Student: How does a small protein grip a surface where acidic and basic side chains crowd around exposed hydrophobic ones? The site is on a LytTR family DNA-binding domain-containing protein from Runella sp.

The target sequence is: MIKKESANSDFIFVKEGYDWVRVSIEDLLYIESDGNYLTFKEKSRKILTRMTMTEALEMLPQKHFFRIHKSYLVNLKHIQKIEKHQVSVLGNELVPISANARDEFMEALRQTWNVK

The starting design, a 63-residue minibinder, is: SLLRKEDGVYVFEYDGRERRKRDSESLKRFLDAMSEEDPAAAKLFAALFRALKELEAEEAAAQ

Tutor: It has to cover nonpolar surface while finding partners for the polar groups it buries. Every structure and binding outcome here is computed, and none is measured.

Student: The starting design is our current lead. In the binder's first helix, A33 rests on target H69 and P96, and M34 on H85 and P96. Does A33G+M34E strengthen predicted binding?

Tutor: No, it gets much weaker, with no dependable pose. Glycine can loosen a helix and glutamate puts charge against a proline ring, so either could be responsible.

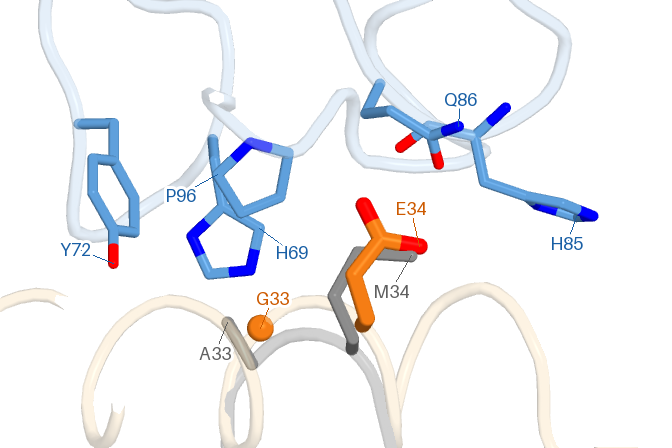
A33G+M34E laid onto the earlier pose near H69, H85 and P96, with old side chains gray, new ones orange and target residues blue, as in all close-ups. In every panel, a dashed line is a polar contact in that particular model; the text goes by what most predictions agree on, which may be fewer bonds.

Student: Binder L27, in the same helix, has no consistent target contact. How does L27V change binding?

Tutor: It erodes predicted binding severely, and the placement becomes uncertain. Contacts don't explain this; perhaps the shorter, branched valine supports the binder's fold poorly.

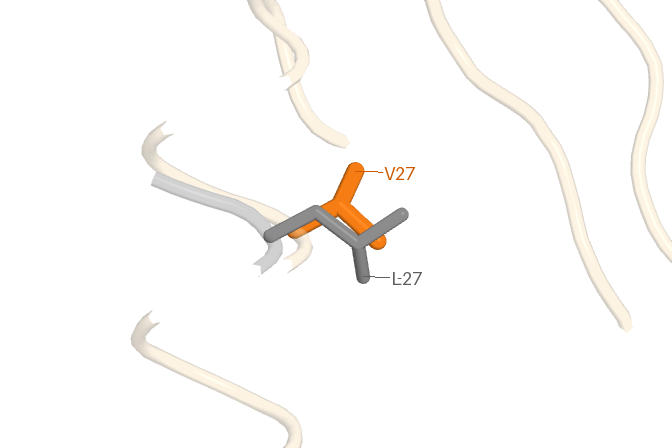
L27V, with no target residue near enough to draw.

Student: The binder's helical S26 hydrogen-bonds to target E32 and K41. Does the S26R variant bind less or more avidly than the current lead?

Tutor: Far less avidly, by prediction, with no reliable arrangement. A small hydroxyl can serve both an acid and a base, whereas arginine probably crowds the spot and repels K41.

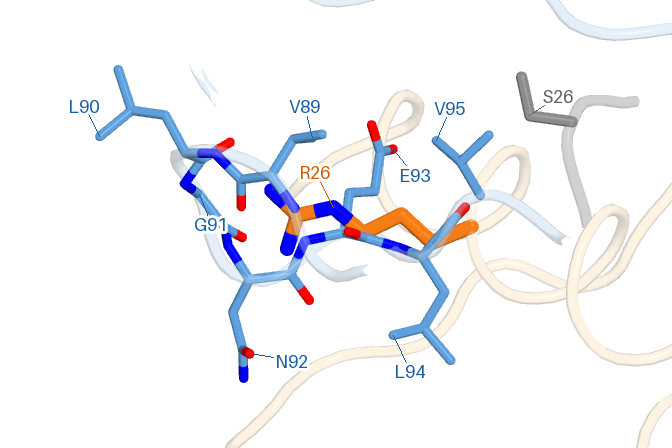
S26R laid onto the earlier pose, with target N92, E93 and L94.

Student: R19, on the binder's third strand, forms a salt bridge with target E83 and lies against L94. Is the R19K variant a stronger or weaker binder?

Tutor: Weaker, in the model. Lysine keeps both contacts, so they don't explain the drop. Elsewhere, binder Y14 meets target Q86 and binder K21 pairs with E93, while binder R22 loses its backbone hydrogen bond to E93.

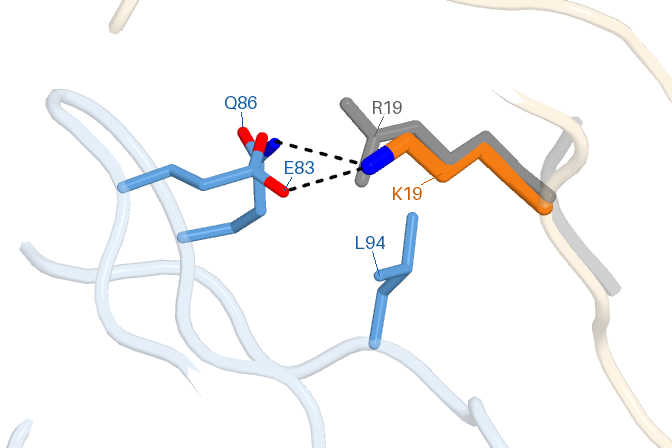
R19K beside target E83, Q86 and L94.

Student: The binder's loop residue R22 pairs with target E93 and hydrogen-bonds to the E42 backbone. Its helical F30 covers target L94 and P96, with a backbone hydrogen bond to Y72. Is R22K+F30N neutral?

Tutor: No, it's predicted to be very detrimental, leaving no convincing complex. Asparagine is a poor cover for hydrophobic surface and lysine offers fewer hydrogen bonds, but their effects can't be separated here.

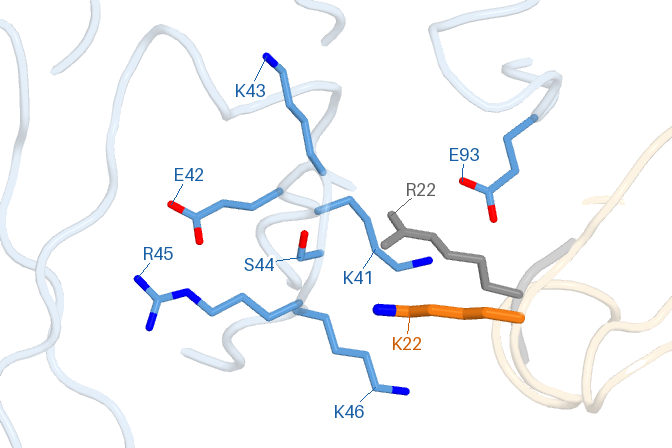
R22K laid onto the earlier pose near target K41, E42 and E93.

Student: Y14, on the binder's second strand, only grazes target H85, Q86 and L94. Does Y14F strengthen binding?

Tutor: Yes, it strengthens predicted binding and becomes the current lead. F14 still just brushes Q86 and L94. Binder R20 gains a backbone-to-backbone hydrogen bond with target N92 and binder M34 reaches Q86, though binder R29 eases off E32. Dropping the hydroxyl may let the surfaces settle together.

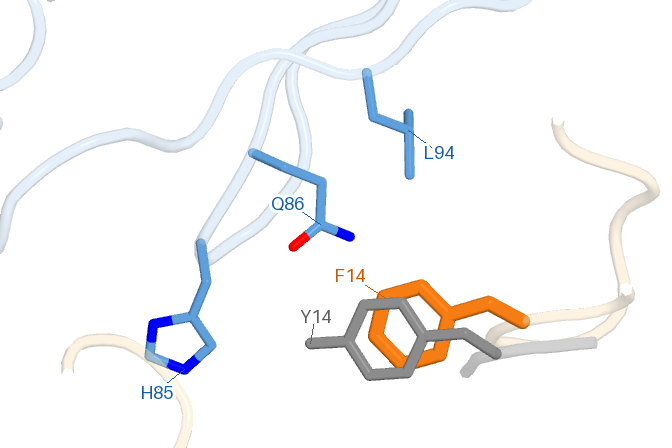
Y14F near target H85, Q86 and L94.

Student: The binder's helical R29 now forms a salt bridge with target D34, and F30 covers the L94 and P96 patch. What does R29K+F30I do?

Tutor: It sharply erodes computed binding, and no clear pose emerges. Charge and hydrophobicity are preserved, so shape may matter at one or both positions.

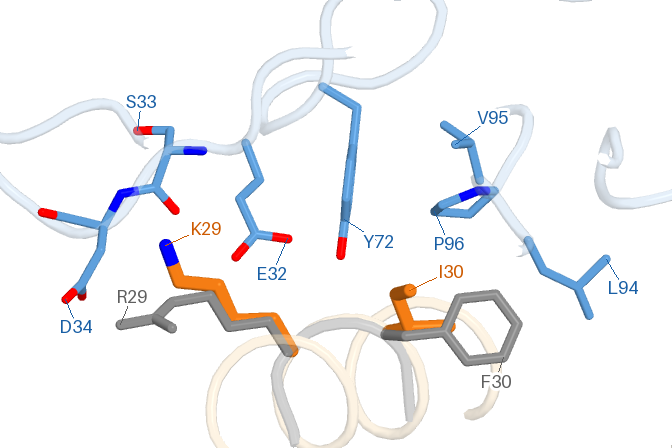
R29K+F30I laid onto the earlier pose near target D34, L94 and P96.

Student: Binder E37, late in that helix, hydrogen-bonds to target H69 and the A99 backbone, lies against S98, and bonds to H85 through its own backbone. Does the E37R variant bind less or more avidly?

Tutor: Much less avidly, the prediction says, and its position is unresolved. A carboxylate can accept hydrogen bonds from histidine and backbone amides; arginine, a bulkier donor, presumably cannot fill that role.

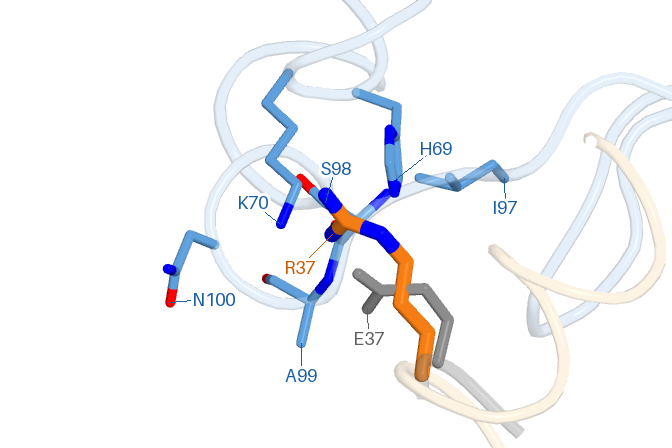
E37R laid onto the earlier pose near target H69, S98 and A99.

Student: R19I+E37I replaces the binder's partner for target E83 and its partner for H69 and A99. Is this variant stronger or weaker than the current lead?

Tutor: Weaker, as modelled. I19 keeps target L94, and I37 lies on H85, P96 and S98. The E83 salt bridge and position 37's hydrogen bonds go, as does binder E36's pairing with target K70. Nonpolar contact apparently fails to compensate, though neither substitution can be singled out.

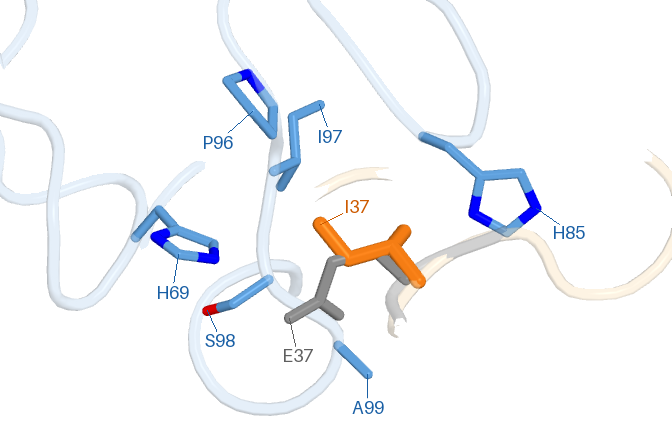
E37I among target H69, H85, P96 and S98.

Student: Binder S26 bonds to target E32 and K41, and the binder's loop residue D38 leans on H85. Is S26R+D38T a neutral change?

Tutor: No, it's expected to be highly detrimental, with no trustworthy pose. S26R does similar damage alone, so this says little about threonine.

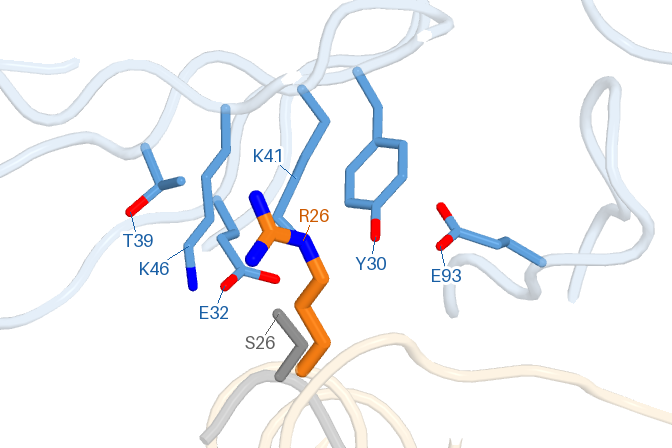
S26R laid onto the earlier pose near target E32, K41 and K46.

Student: Does R22K alone strengthen binding? The binder's arginine holds target E93 and the E42 backbone, close to the like-charged K41.

Tutor: No, predicted binding gets much weaker. Lysine still touches E93 but loses the salt bridge, and bonds to the target's K43 backbone instead. Binder R20 also loses its backbone link to target N92. Arginine's branched tip probably engages acid and backbone together in a way lysine can't.

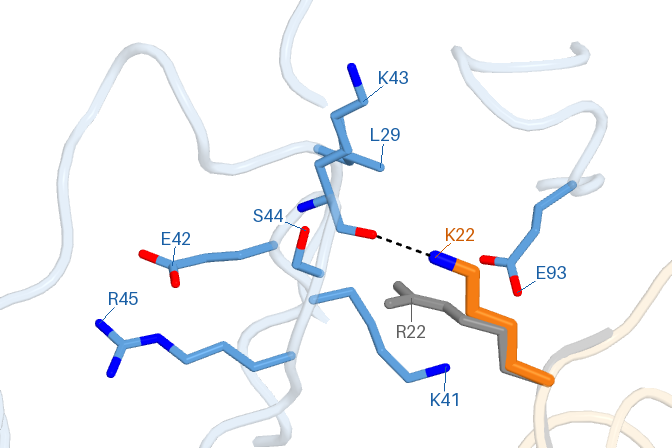
R22K near target E42, K43 and E93.

Student: E18, on the binder's third strand, hardly reaches target N92, while D38 rests on H85. How does E18D+D38N change binding?

Tutor: It leaves predicted binding about as is, and the current lead stays. Both new residues keep the old contacts, suggesting that neither glutamate's length at 18 nor the charge at 38 is essential.

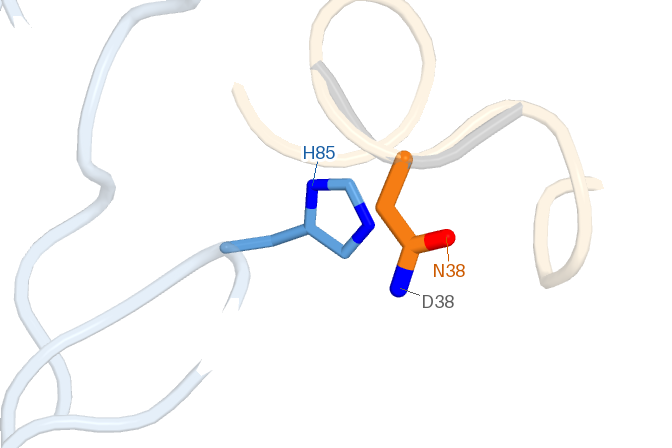
D38N beside target H85.

Student: In the binder's helix, R29 pairs with target D34 and E36 with K70. Does the R29K+E36M variant bind less or more avidly?

Tutor: Far less avidly, according to the model. K29 shifts to target E32 and S33, bonding to the S33 backbone, while M36 finds no lasting partner. Binder A33 also leaves target H69. The lost salt bridges are a likely cause, with each substitution's share unknown.

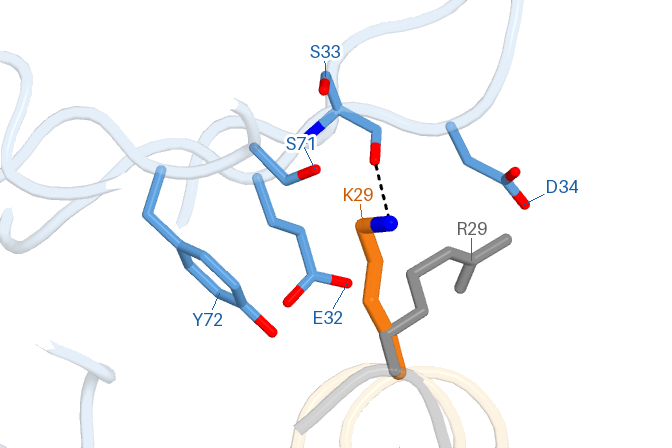
R29K near target E32, S33 and D34.

Student: Binder E18 skims target N92, and R19 pairs with E83 while touching L94. Is the E18P+R19Y variant stronger or weaker?

Tutor: Stronger, by prediction, so it becomes the current lead. P18 remains peripheral. Y19 gives up E83 but lies on target N92 and L94, while binder F12 and F14 also close on L94. Binder D23 loses its pairing with target K41. An aromatic cluster around the leucine plausibly helps, though proline may contribute by stiffening the backbone.

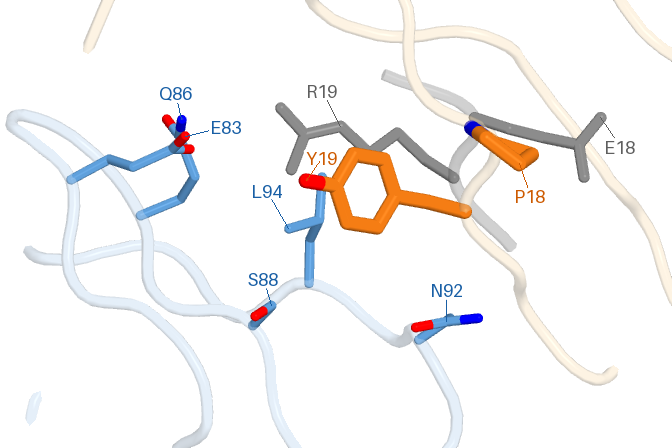
E18P+R19Y near target E83, N92 and L94.

Student: K21, on the same binder strand, hydrogen-bonds to target Y30 and the L94 backbone. Is K21R neutral?

Tutor: No, it's predicted to be beneficial, and it is carried into the current lead. Arginine keeps the L94 bond and trades Y30 for a salt bridge with E32 and a hydrogen bond to Y72. Reaching these partners together seems to outweigh its closeness to the target's positive K41.

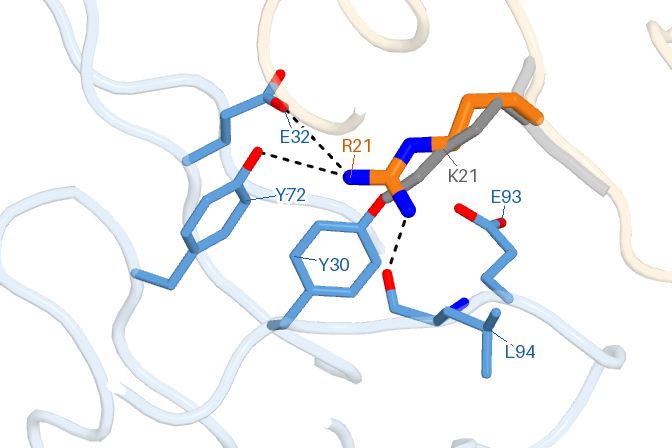
K21R among target Y30, E32, Y72 and L94.

Student: Binder R17, on that strand too, sits near the target's like-charged K81, and F30 now spans L94, V95 and P96. Does R17Y+F30I strengthen binding?

Tutor: No, computed binding gets far weaker, without a credible pose. Removing a repulsion ought to help, so I suspect the lost phenyl ring, although F30I never appears alone.

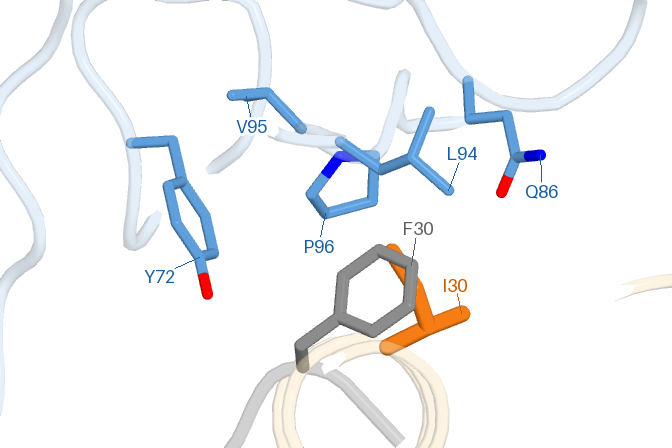
F30I near target L94, V95 and P96.

Student: Binder R21 links target E32, Y72 and the L94 backbone, and the binder's loop residue D23 pairs with K46. How does R21F+D23Q change binding?

Tutor: It erodes predicted binding greatly, and the binder has no well-defined placement. Both charges vanish and phenylalanine cannot replace arginine's hydrogen bonds, which probably leaves polar target groups unsatisfied.

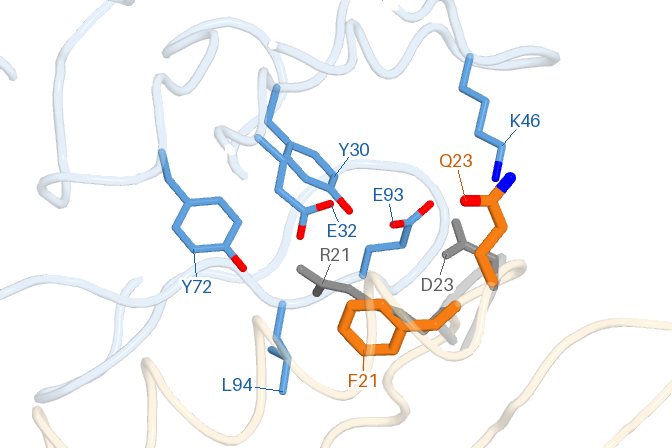
R21F+D23Q laid onto the earlier pose near target E32, K46 and Y72.

Student: F12, on the binder's second strand, touches target L94, and R29 now pairs with both E32 and D34. Does the F12N+R29Q variant bind less or more avidly?

Tutor: Much less avidly, as predicted, with no secure pose. Asparagine removes hydrophobic cover and perhaps support for the fold, while glutamine cannot form salt bridges. Either might suffice.

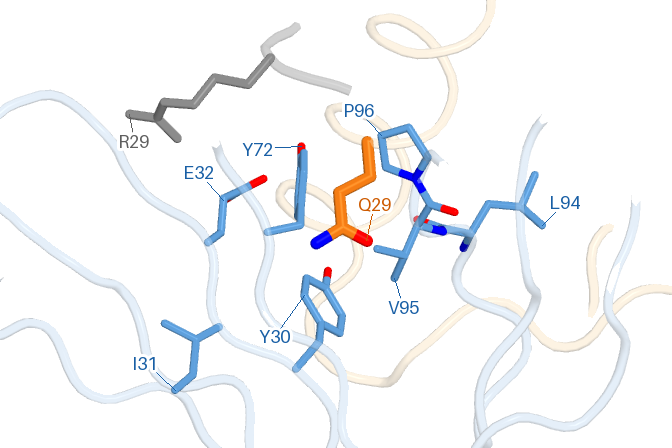
R29Q laid onto the earlier pose near target Y30, E32 and Y72.

Student: Which design comes out best overall?

Tutor: The one carrying Y14F+E18P+R19Y+K21R, which is predicted to bind far better than the start, with a confidently modelled interface.

Its sequence is: SLLRKEDGVYVFEFDGRPYRRRDSESLKRFLDAMSEEDPAAAKLFAALFRALKELEAEEAAAQ

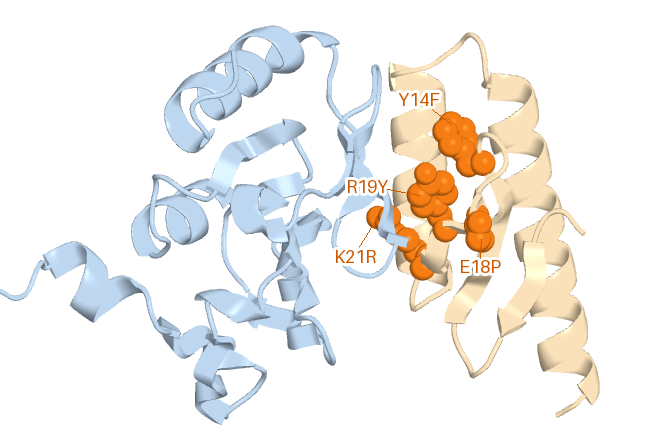
The whole final complex, with the target pale blue, the binder pale orange and side chains that differ from the start as orange spheres.

Student: So what does this target want from a binder?

Tutor: The predictions favor hydrophobic cover over target L94, V95 and P96, supplied by binder F12, F14, Y19, F30, A33 and M34, with binder R20 making a backbone link to target N92.

Around that patch they favor closely matched polar groups. Arginine at binder 21 serves target E32 and Y72, and arginine at 22 serves E93 and nearby backbone; both do better than lysine. A small serine at 26 fits between target E32 and K41, and glutamate at 37 suits H69 and the A99 backbone. Binder R29 against target E32 and D34, and D23 against K46, look worth keeping, though they change only alongside other substitutions. Positions 18 and 38 appear more tolerant.

The predictions argue against arginine at binder 26 or 37, lysine at 19 or 22, and trimming L27 to valine despite its lack of steady target contact. With less certainty, they also discourage replacing the rings at 12 and 30 or putting a charge at 34.